Researcher: The target is an HMA domain-containing protein from Pseudomonadota, possibly just one domain of it, and the binder is a nanobody.

Target sequence: MIFFIIGALPNAIAWAQESTTTVIQVDGLSCPFCTYGLEKQLKKVVGVGSVSIDMKEGKATITMQQSVDDSVLRQAVEKAGFTARNISHR

Starting nanobody: DVQLQESGGGSVQAGGSLTLSCTASGLSEGIPLMGWYRQAPGKERELIATIDSDGDADYKDSVQGRFIITRDNTGDNTKSTVTLQMNRLKPEDTAVYYCNTVDALTYTETWGQGTRVTVSS

In silico complex, binder last:
């Protein structure tokens, strides 16, 4: 008699994995000070976890702890002095 | 083009205070971020304080609690003044201090000419 309750809910629990990477394509990221300003404004948005900015590709990659409206992300980019061209969620 | 003019540098004894000023002019829109850097003799330039369009300041650990950056946008949107109040100065604060910003329309970084601060023991 074996019950493996392997509860294998495997947890494929995608909880941790469903969060969630958002990539913002950003015009104007031409200097380290620029990237600092963008990172600062994005980190103020409730729900944003980490921020990584690639100046060469002109993009900000953020992890999201909760869903955030694209308009809020776009506003944060605009407050930093830049323009968000595209916001992609993955 | 944005032009930056710095003032307020000079010499002071350790424990003293100085206030640096940076006036940005030629703006076409508000300034999203202004910063203060410093470069001590023989060292790389380092970012020590910033203030953003919301008025939120950040500081490098070495100046946190002693330096205060504030922003005054009382003129029209073509000028903005940022100050750096430096208190409890130490000899290791001796450096050339530079303000900088980025013009939001051109995405061009602009630097002030630099103002020298000397703190003697």
């Amino acid at each position: 008699m074996i019950f493996f309750i392997i509860g294998a809910l495997p947890n494929a629990i995608a909880w941790a994995q469903e969060s969630t990477t958002t990539v913002i394509q950003v015009d104007g990221l031409s200097c380290p000070f620029c990237t600092y300003g963008l990172e600062k404004q994005l980190k103020k948005v409730v729900g944003v976890g980490s921020v990584s900015i690639d100046m060469k590709e002109g993009k900000a990659t953020i992890t999201m702890q909760q869903s955030v409206d694209d308009s809020v992300l776009r506003q944060a980019v605009e407050k930093a002095g830049f323009t968000a061209r595209n916001i992609s969620h993955r | 083009d944005v032009q930056l003019q710095e003032s307020g540098g000079g010499s002071v004894q350790a424990g003293g205070s100085l206030t640096l000023s940076c006036t940005a002019s030629g703006l076409s829109e508000g300034i999203p971020l202004m910063g203060w850097y410093r470069q001590a003799p023989g060292k790389e330039r380092e970012l020590i304080a910033t203030i953003d369009s919301d008025g939120d300041a950040d500081y490098k650990d070495s100046v946190q609690g002693r330096f205060i950056i504030t922003r005054d946008n009382t003129g029209d949107n073509t000028k903005s003044t940022v100050t750096l109040q430096m208190n409890r100065l130490k000899p290791e604060d001796t450096a050339v201090y530079y303000c900088n910003t980025v013009d939001a329309l051109t995405y061009t970084e602009t630097w002030g000419q630099g103002t020298r601060v000397t703190v003697s023991s």

What is the site like?

Modeller: The target's helices supply Phe33, Cys34, Tyr36, Gly37, Gln41, Ala80 and the positively charged Lys40, Lys44 and Lys79. Its loops add Gly28, Ser30, Cys31, Gly81 and Phe82. Numbering runs sequentially along each chain, without an antibody scheme. Every structure and effect on binding here is a computational prediction, not a measurement.

Researcher: The starting nanobody is our baseline. Its CDR2 residue Asp58 hydrogen-bonds to target Tyr36 and forms a salt bridge with Lys40. Does leucine in place of Asp58 enhance affinity?

Modeller: No, predicted affinity is greatly diminished, and no reliable bound arrangement emerges. Leucine can make neither polar interaction, which probably explains the loss.

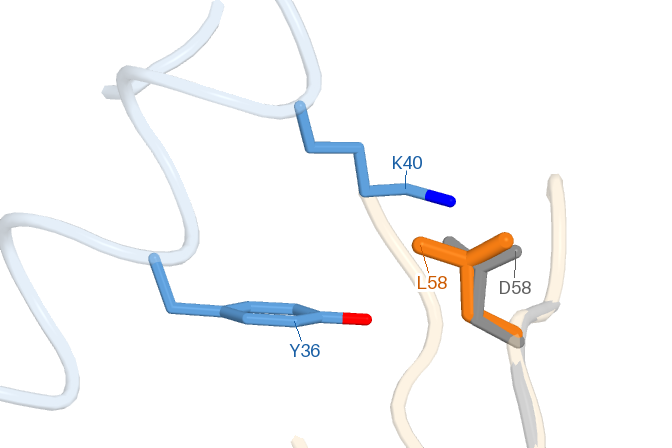
Leucine (orange) in place of Asp58 (gray), overlaid on the baseline pose, with target Tyr36 and Lys40 (blue). The close-ups each come from a single predicted structure, whose polar contacts are dashed; the text counts only contacts that most of the models share.

Researcher: Binder Asp52 pairs with target Lys40 and Lys44 and hydrogen-bonds to Gln41. Val102 touches target Phe33 and Cys34, while Tyr107 contacts target Asp27, Gly28, Ser30, Phe82 and Thr83. Can I order threonine in place of both Asp52 and Val102, with phenylalanine in place of Tyr107, without losing binding?

Modeller: No, binding is expected to drop sharply. The new contacts are uncertain. Losing the charge beside the lysines may matter, but no substitution is isolated.

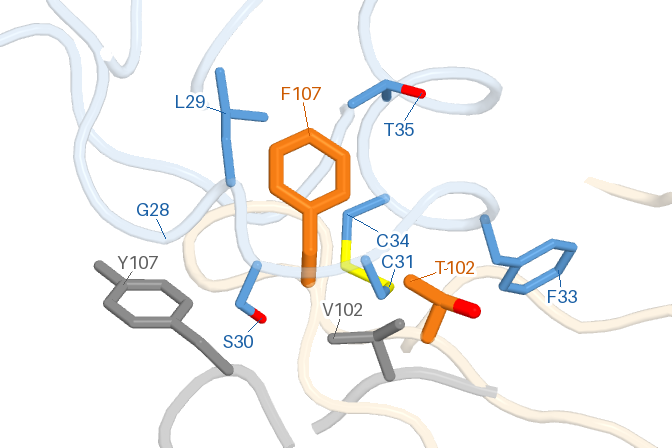
Phenylalanine in place of Tyr107 and threonine in place of Val102, overlaid near target Gly28, Ser30, Phe33 and Cys34.

Researcher: Binder Leu33 rests against target Phe33 and Tyr36. Asp54 pairs with target Lys44 and Lys79, and Asp56 contacts Lys40 and Lys44. Do tyrosine in place of Leu33, histidine in place of Asp54 and serine in place of Asp56 strengthen the hold?

Modeller: No, modelled binding gets much weaker, without a dependable pose. Removing two acids facing lysines could be responsible, as could crowding from tyrosine.

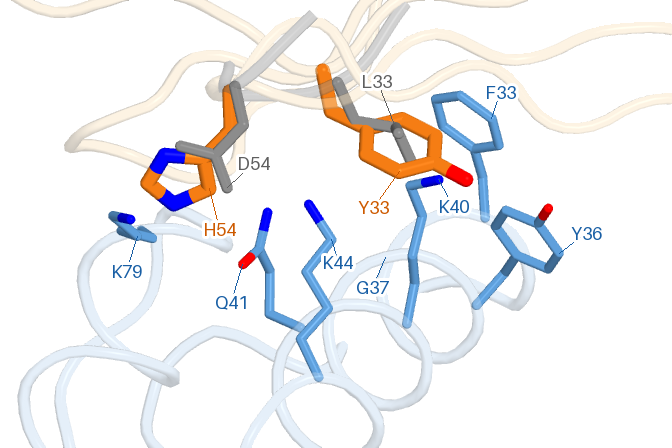
Tyrosine in place of Leu33 and histidine in place of Asp54, overlaid near target Phe33, Tyr36, Lys44 and Lys79.

Researcher: Binder Thr50 touches and hydrogen-bonds to target Tyr36. How do you rate asparagine in its place, with proline in place of Leu33 by the target's aromatics and phenylalanine in place of Asp54 by its lysines?

Modeller: Strongly negative, the prediction says. The nanobody cannot be placed with confidence. Proline might distort CDR1, and phenylalanine cannot form salt bridges, but the effects are inseparable.

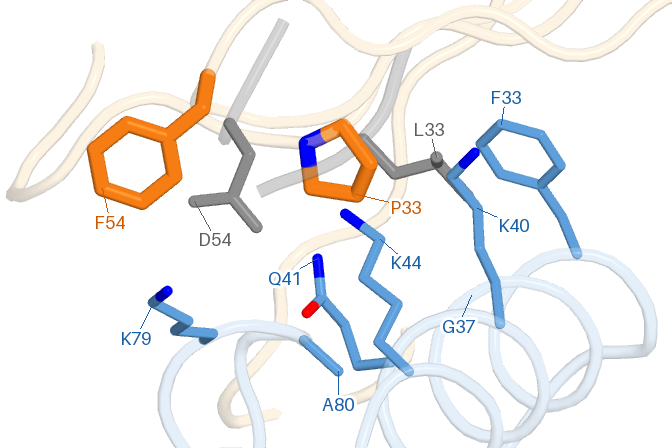
Phenylalanine in place of Asp54 and proline in place of Leu33, overlaid near target Phe33, Lys44 and Lys79.

Researcher: Take alanine in place of Leu33, asparagine in place of Asp58 and arginine in place of Tyr107, whose target partners include Phe33, Lys40 and Phe82 respectively. Is affinity enhanced?

Modeller: No, computed affinity is far lower, with no trustworthy contacts to inspect. The design plausibly gives up both nonpolar packing and charge pairing.

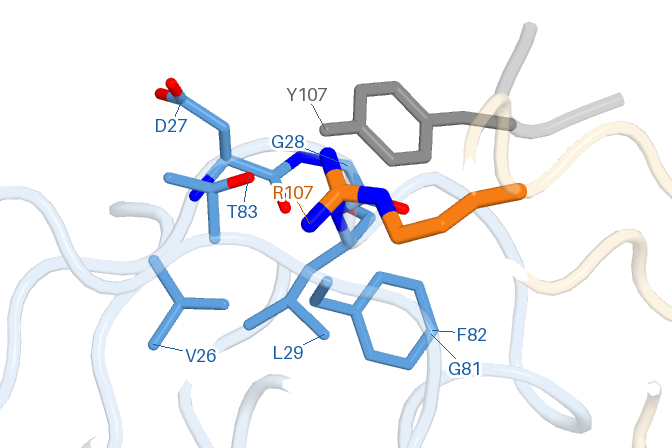
Arginine in place of Tyr107, overlaid near target Asp27, Gly28 and Phe82.

Researcher: In CDR3, Asn100 touches target Phe33, Ala104 touches Gly81 and Glu109 touches Cys31. Can I safely order methionine, serine and valine in their respective places?

Modeller: No, predicted binding falls steeply. The pose is unresolved, and the old contacts don't reveal which substitution is responsible.

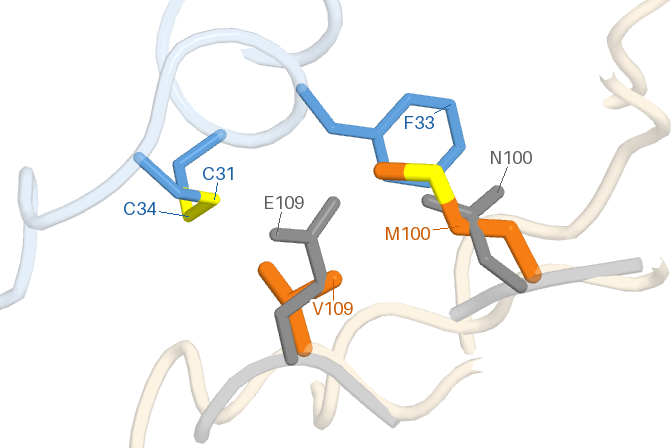
Valine in place of Glu109 and methionine in place of Asn100, overlaid near target Cys31, Phe33 and Cys34.

Researcher: Consider glutamate in place of Leu33, asparagine in place of Asp54 and arginine in place of Tyr107. The originals meet the target's helical aromatics, lysines and loops respectively. Does the grip strengthen?

Modeller: No, it is predicted to weaken greatly, and no clear pose emerges. A charge against target Phe33 may be costly, though the other substitutions could contribute.

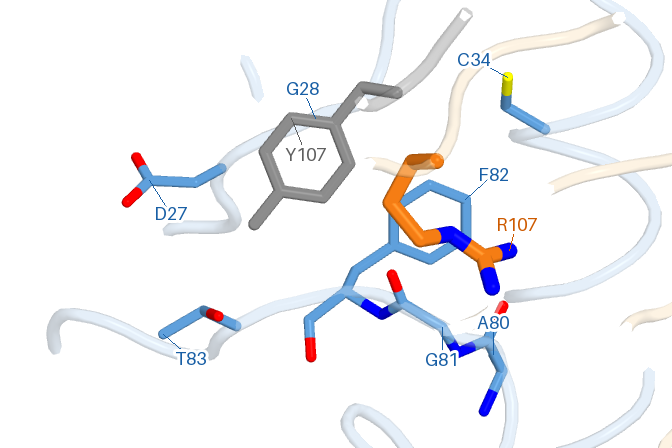
Arginine in place of Tyr107, overlaid near target Asp27, Phe82 and Thr83.

Researcher: Rate asparagine alone in place of Asp58, the partner of target Tyr36 and Lys40.

Modeller: Most likely very negative for predicted affinity, with the placement uncertain. Asparagine keeps the size and can hydrogen-bond, yet fares poorly like leucine, suggesting that the negative charge matters.

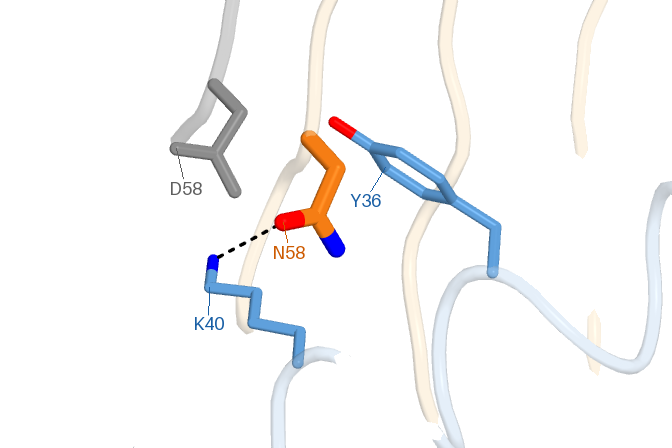
Asparagine in place of Asp58, with target Tyr36 and Lys40.

Researcher: Binder Ser53 grazes target Gln41 and Lys79, Asp56 pairs with Lys44, and Tyr107 lies against the target's loops. Do tryptophan in place of Ser53, glutamine in place of Asp56 and isoleucine in place of Tyr107 enhance affinity?

Modeller: No, modelled affinity is much diminished. Without a reliable pose, added bulk and a lost salt bridge are only candidate causes.

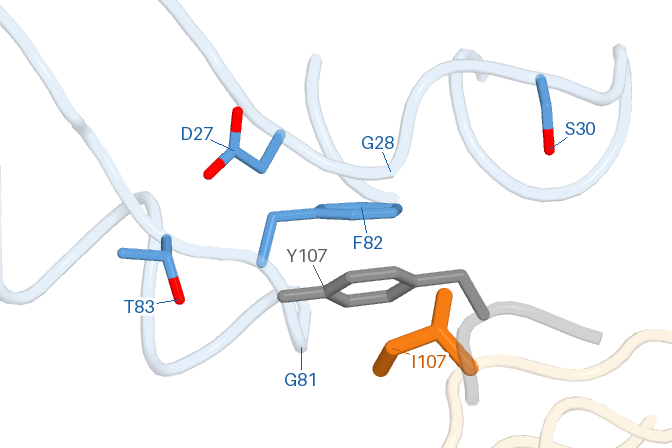
Isoleucine in place of Tyr107, with target Asp27, Gly28 and Phe82.

Researcher: Pro32 in CDR1 sits against target Ala80 and Gly81. Can I order alanine in its place without worry?

Modeller: No, expect a large drop in binding. The new contacts are unclear, but proline's ring may supply both packing and loop rigidity.

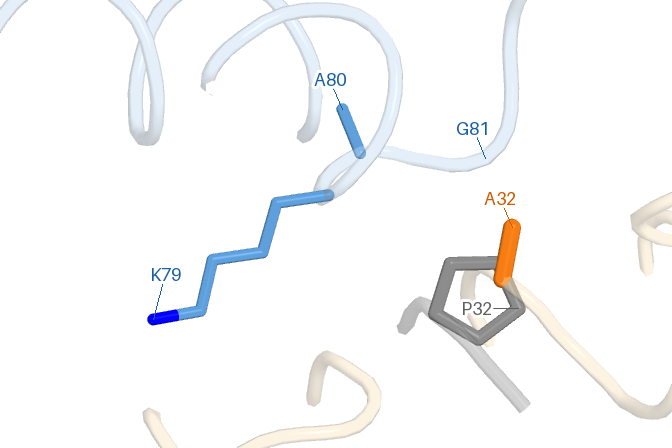
Alanine in place of Pro32, with target Lys79, Ala80 and Gly81.

Researcher: Does asparagine in place of Pro32, at that same patch, strengthen the hold?

Modeller: No, computed binding is far weaker, again without a settled pose. Both a small and a polar replacement lose, which suggests that the ring itself matters.

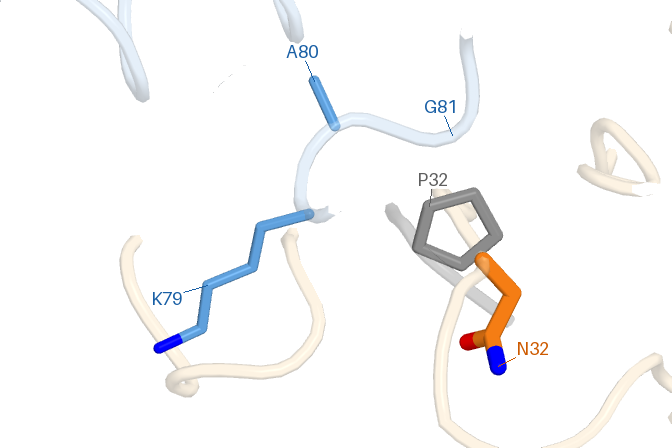
Asparagine in place of Pro32, with target Lys79, Ala80 and Gly81.

Researcher: Rate isoleucine in place of Val102, which contacts target Phe33 and Cys34.

Modeller: Positive, by prediction, and this becomes the baseline. Ile102 keeps both contacts and also reaches target Phe82. Its extra carbon probably fills this hydrophobic patch more fully.

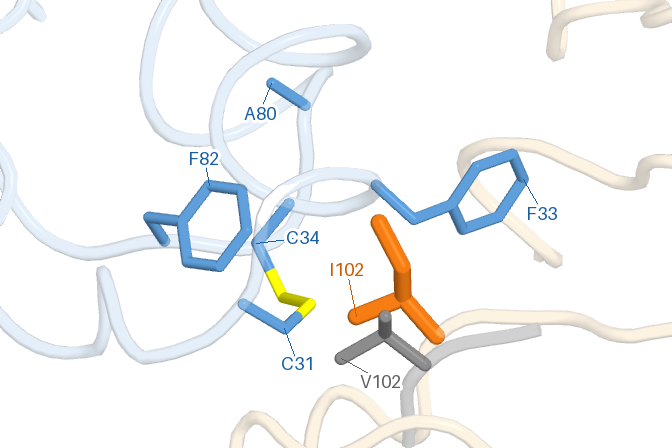
Isoleucine in place of Val102, with target Phe33, Cys34 and Phe82.

Researcher: Binder Glu29 has no consistent target contact, Ile102 occupies that patch, and Tyr107 meets the target's loops. Do valine in place of Glu29, alanine in place of Ile102 and arginine in place of Tyr107 enhance affinity?

Modeller: No, predicted affinity is diminished, so the baseline stays. Val29 still has no steady partner, Ala102 only brushes target Cys31, Phe33 and Cys34, and Arg107 retains just Gly28. Binder Pro32 leaves target Ala80 and Gly81, although Thr50 gains target Phe33 and Ala104 gains Phe82. Reduced packing at position 102 is a plausible cause, though not isolated.

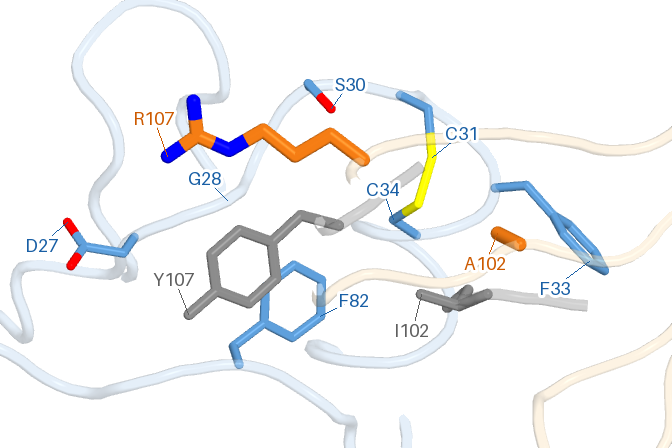
Arginine in place of Tyr107 and alanine in place of Ile102, with target Gly28, Phe33, Cys34 and Phe82.

Researcher: Binder Met34 only skims target Phe33. Can I order phenylalanine in place of Met34 without losing binding?

Modeller: Yes, binding is predicted to improve, and the substitution joins Ile102 in the baseline. The new ring also only skims target Phe33, so contacts don't explain the gain. It might support CDR1 from within the nanobody.

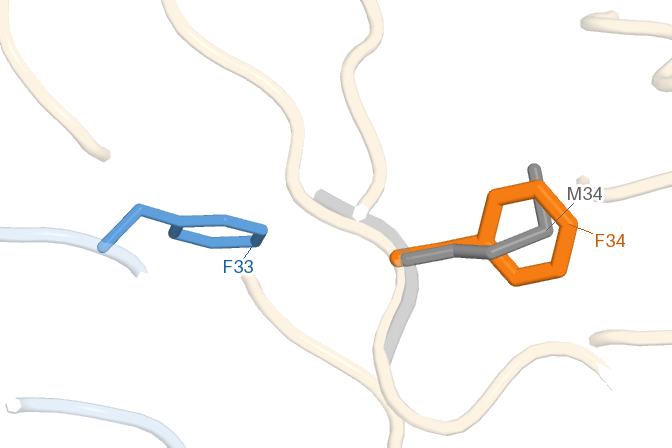
Phenylalanine in place of Met34, with target Phe33.

Researcher: Binder Ile31 and Asp103 lack steady target contacts. Tyr107 touches target Asp27, Gly28 and Phe82 and hydrogen-bonds to Ser30 and Thr83. Does phenylalanine in place of Ile31, with serine in place of both Asp103 and Tyr107, strengthen the hold?

Modeller: Yes, modelled binding strengthens, and all three enter the baseline. Binder Phe31 and Ser103 have no steady partners either. Ser107 keeps target Phe82 and trades tyrosine's other contacts for a hydrogen bond to the Gly81 backbone. Binder Pro32 loses target Gly81, and Glu109 loses a contact with target Phe33. The loops may settle more comfortably, but no single substitution can take the credit.

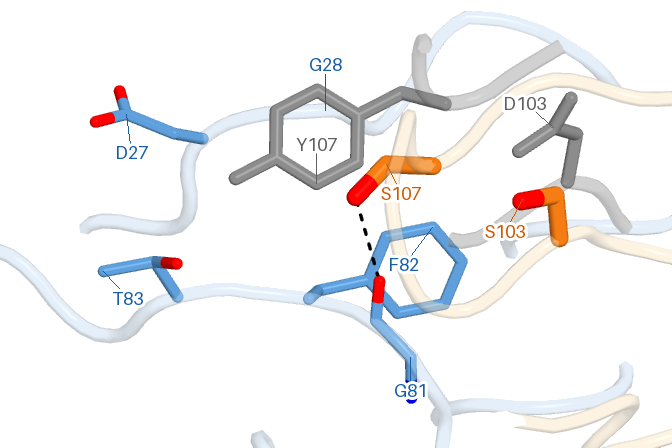
Serine in place of both Tyr107 and Asp103, with target Gly81, Phe82 and Thr83.

Researcher: Rate glutamine in place of Ile102, which nestles against target Phe33, Cys34 and Phe82.

Modeller: Strongly negative in the prediction, so it is not kept. Gln102 retains target Cys34 and hydrogen-bonds to the Ala80 backbone, but loses both phenylalanines. Target Tyr36 loses its packing with binder Leu33 and its hydrogen bond with Thr50, while binder Pro32 regains target Gly81 and Glu109 regains Phe33. A polar amide apparently suits this greasy patch poorly.

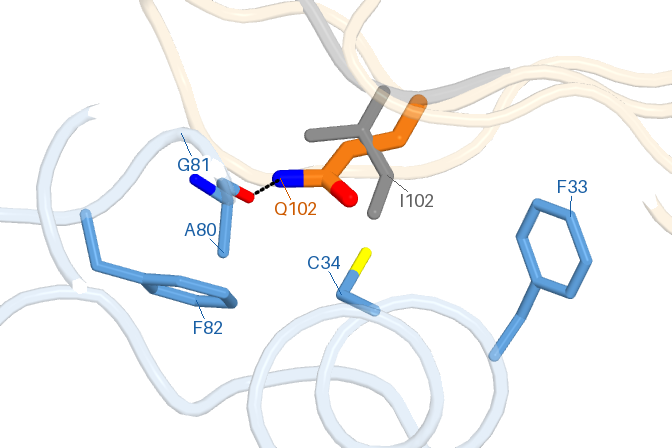
Glutamine in place of Ile102, with target Phe33, Cys34, Ala80 and Phe82.

Researcher: Which design is best overall?

Modeller: The nanobody carrying Phe31, Phe34, Ile102, Ser103 and Ser107. It is predicted to bind far better than the start, with a confidently modelled interface.

Final sequence: DVQLQESGGGSVQAGGSLTLSCTASGLSEGFPLFGWYRQAPGKERELIATIDSDGDADYKDSVQGRFIITRDNTGDNTKSTVTLQMNRLKPEDTAVYYCNTISALTSTETWGQGTRVTVSS

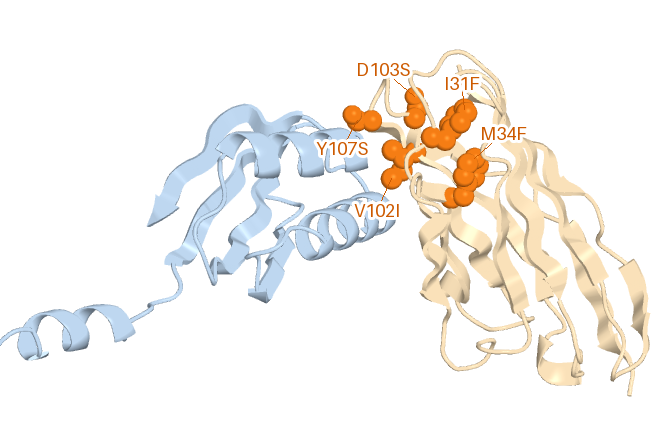
The final complex, with the target pale blue, the binder pale orange and side chains that differ from the start as orange spheres.

Researcher: What does this target want from a binder?

Modeller: The predictions favor acids facing its lysines and nonpolar packing on its aromatics. Binder Asp52, Asp54, Asp56 and Asp58 pair with the cluster of target Lys40, Lys44 and Lys79. The evidence is clearest for Asp58, since the others change only in combinations.

At binder position 102, they favor a hydrophobic side chain large enough to span target Phe33, Cys34 and Phe82, as isoleucine does. Binder Leu33, Tyr37, Leu47, Thr50 and Asn100 together cover target Phe33 and Tyr36, while Pro32 meets Ala80 and Glu109 meets Cys31. Phenylalanine is favored at binder position 34 despite little contact, and a small serine serves at 107, at least alongside Phe31 and Ser103.

The predictions argue against neutralizing the CDR2 acids, replacing Pro32, or making position 102 polar or, less certainly, very small.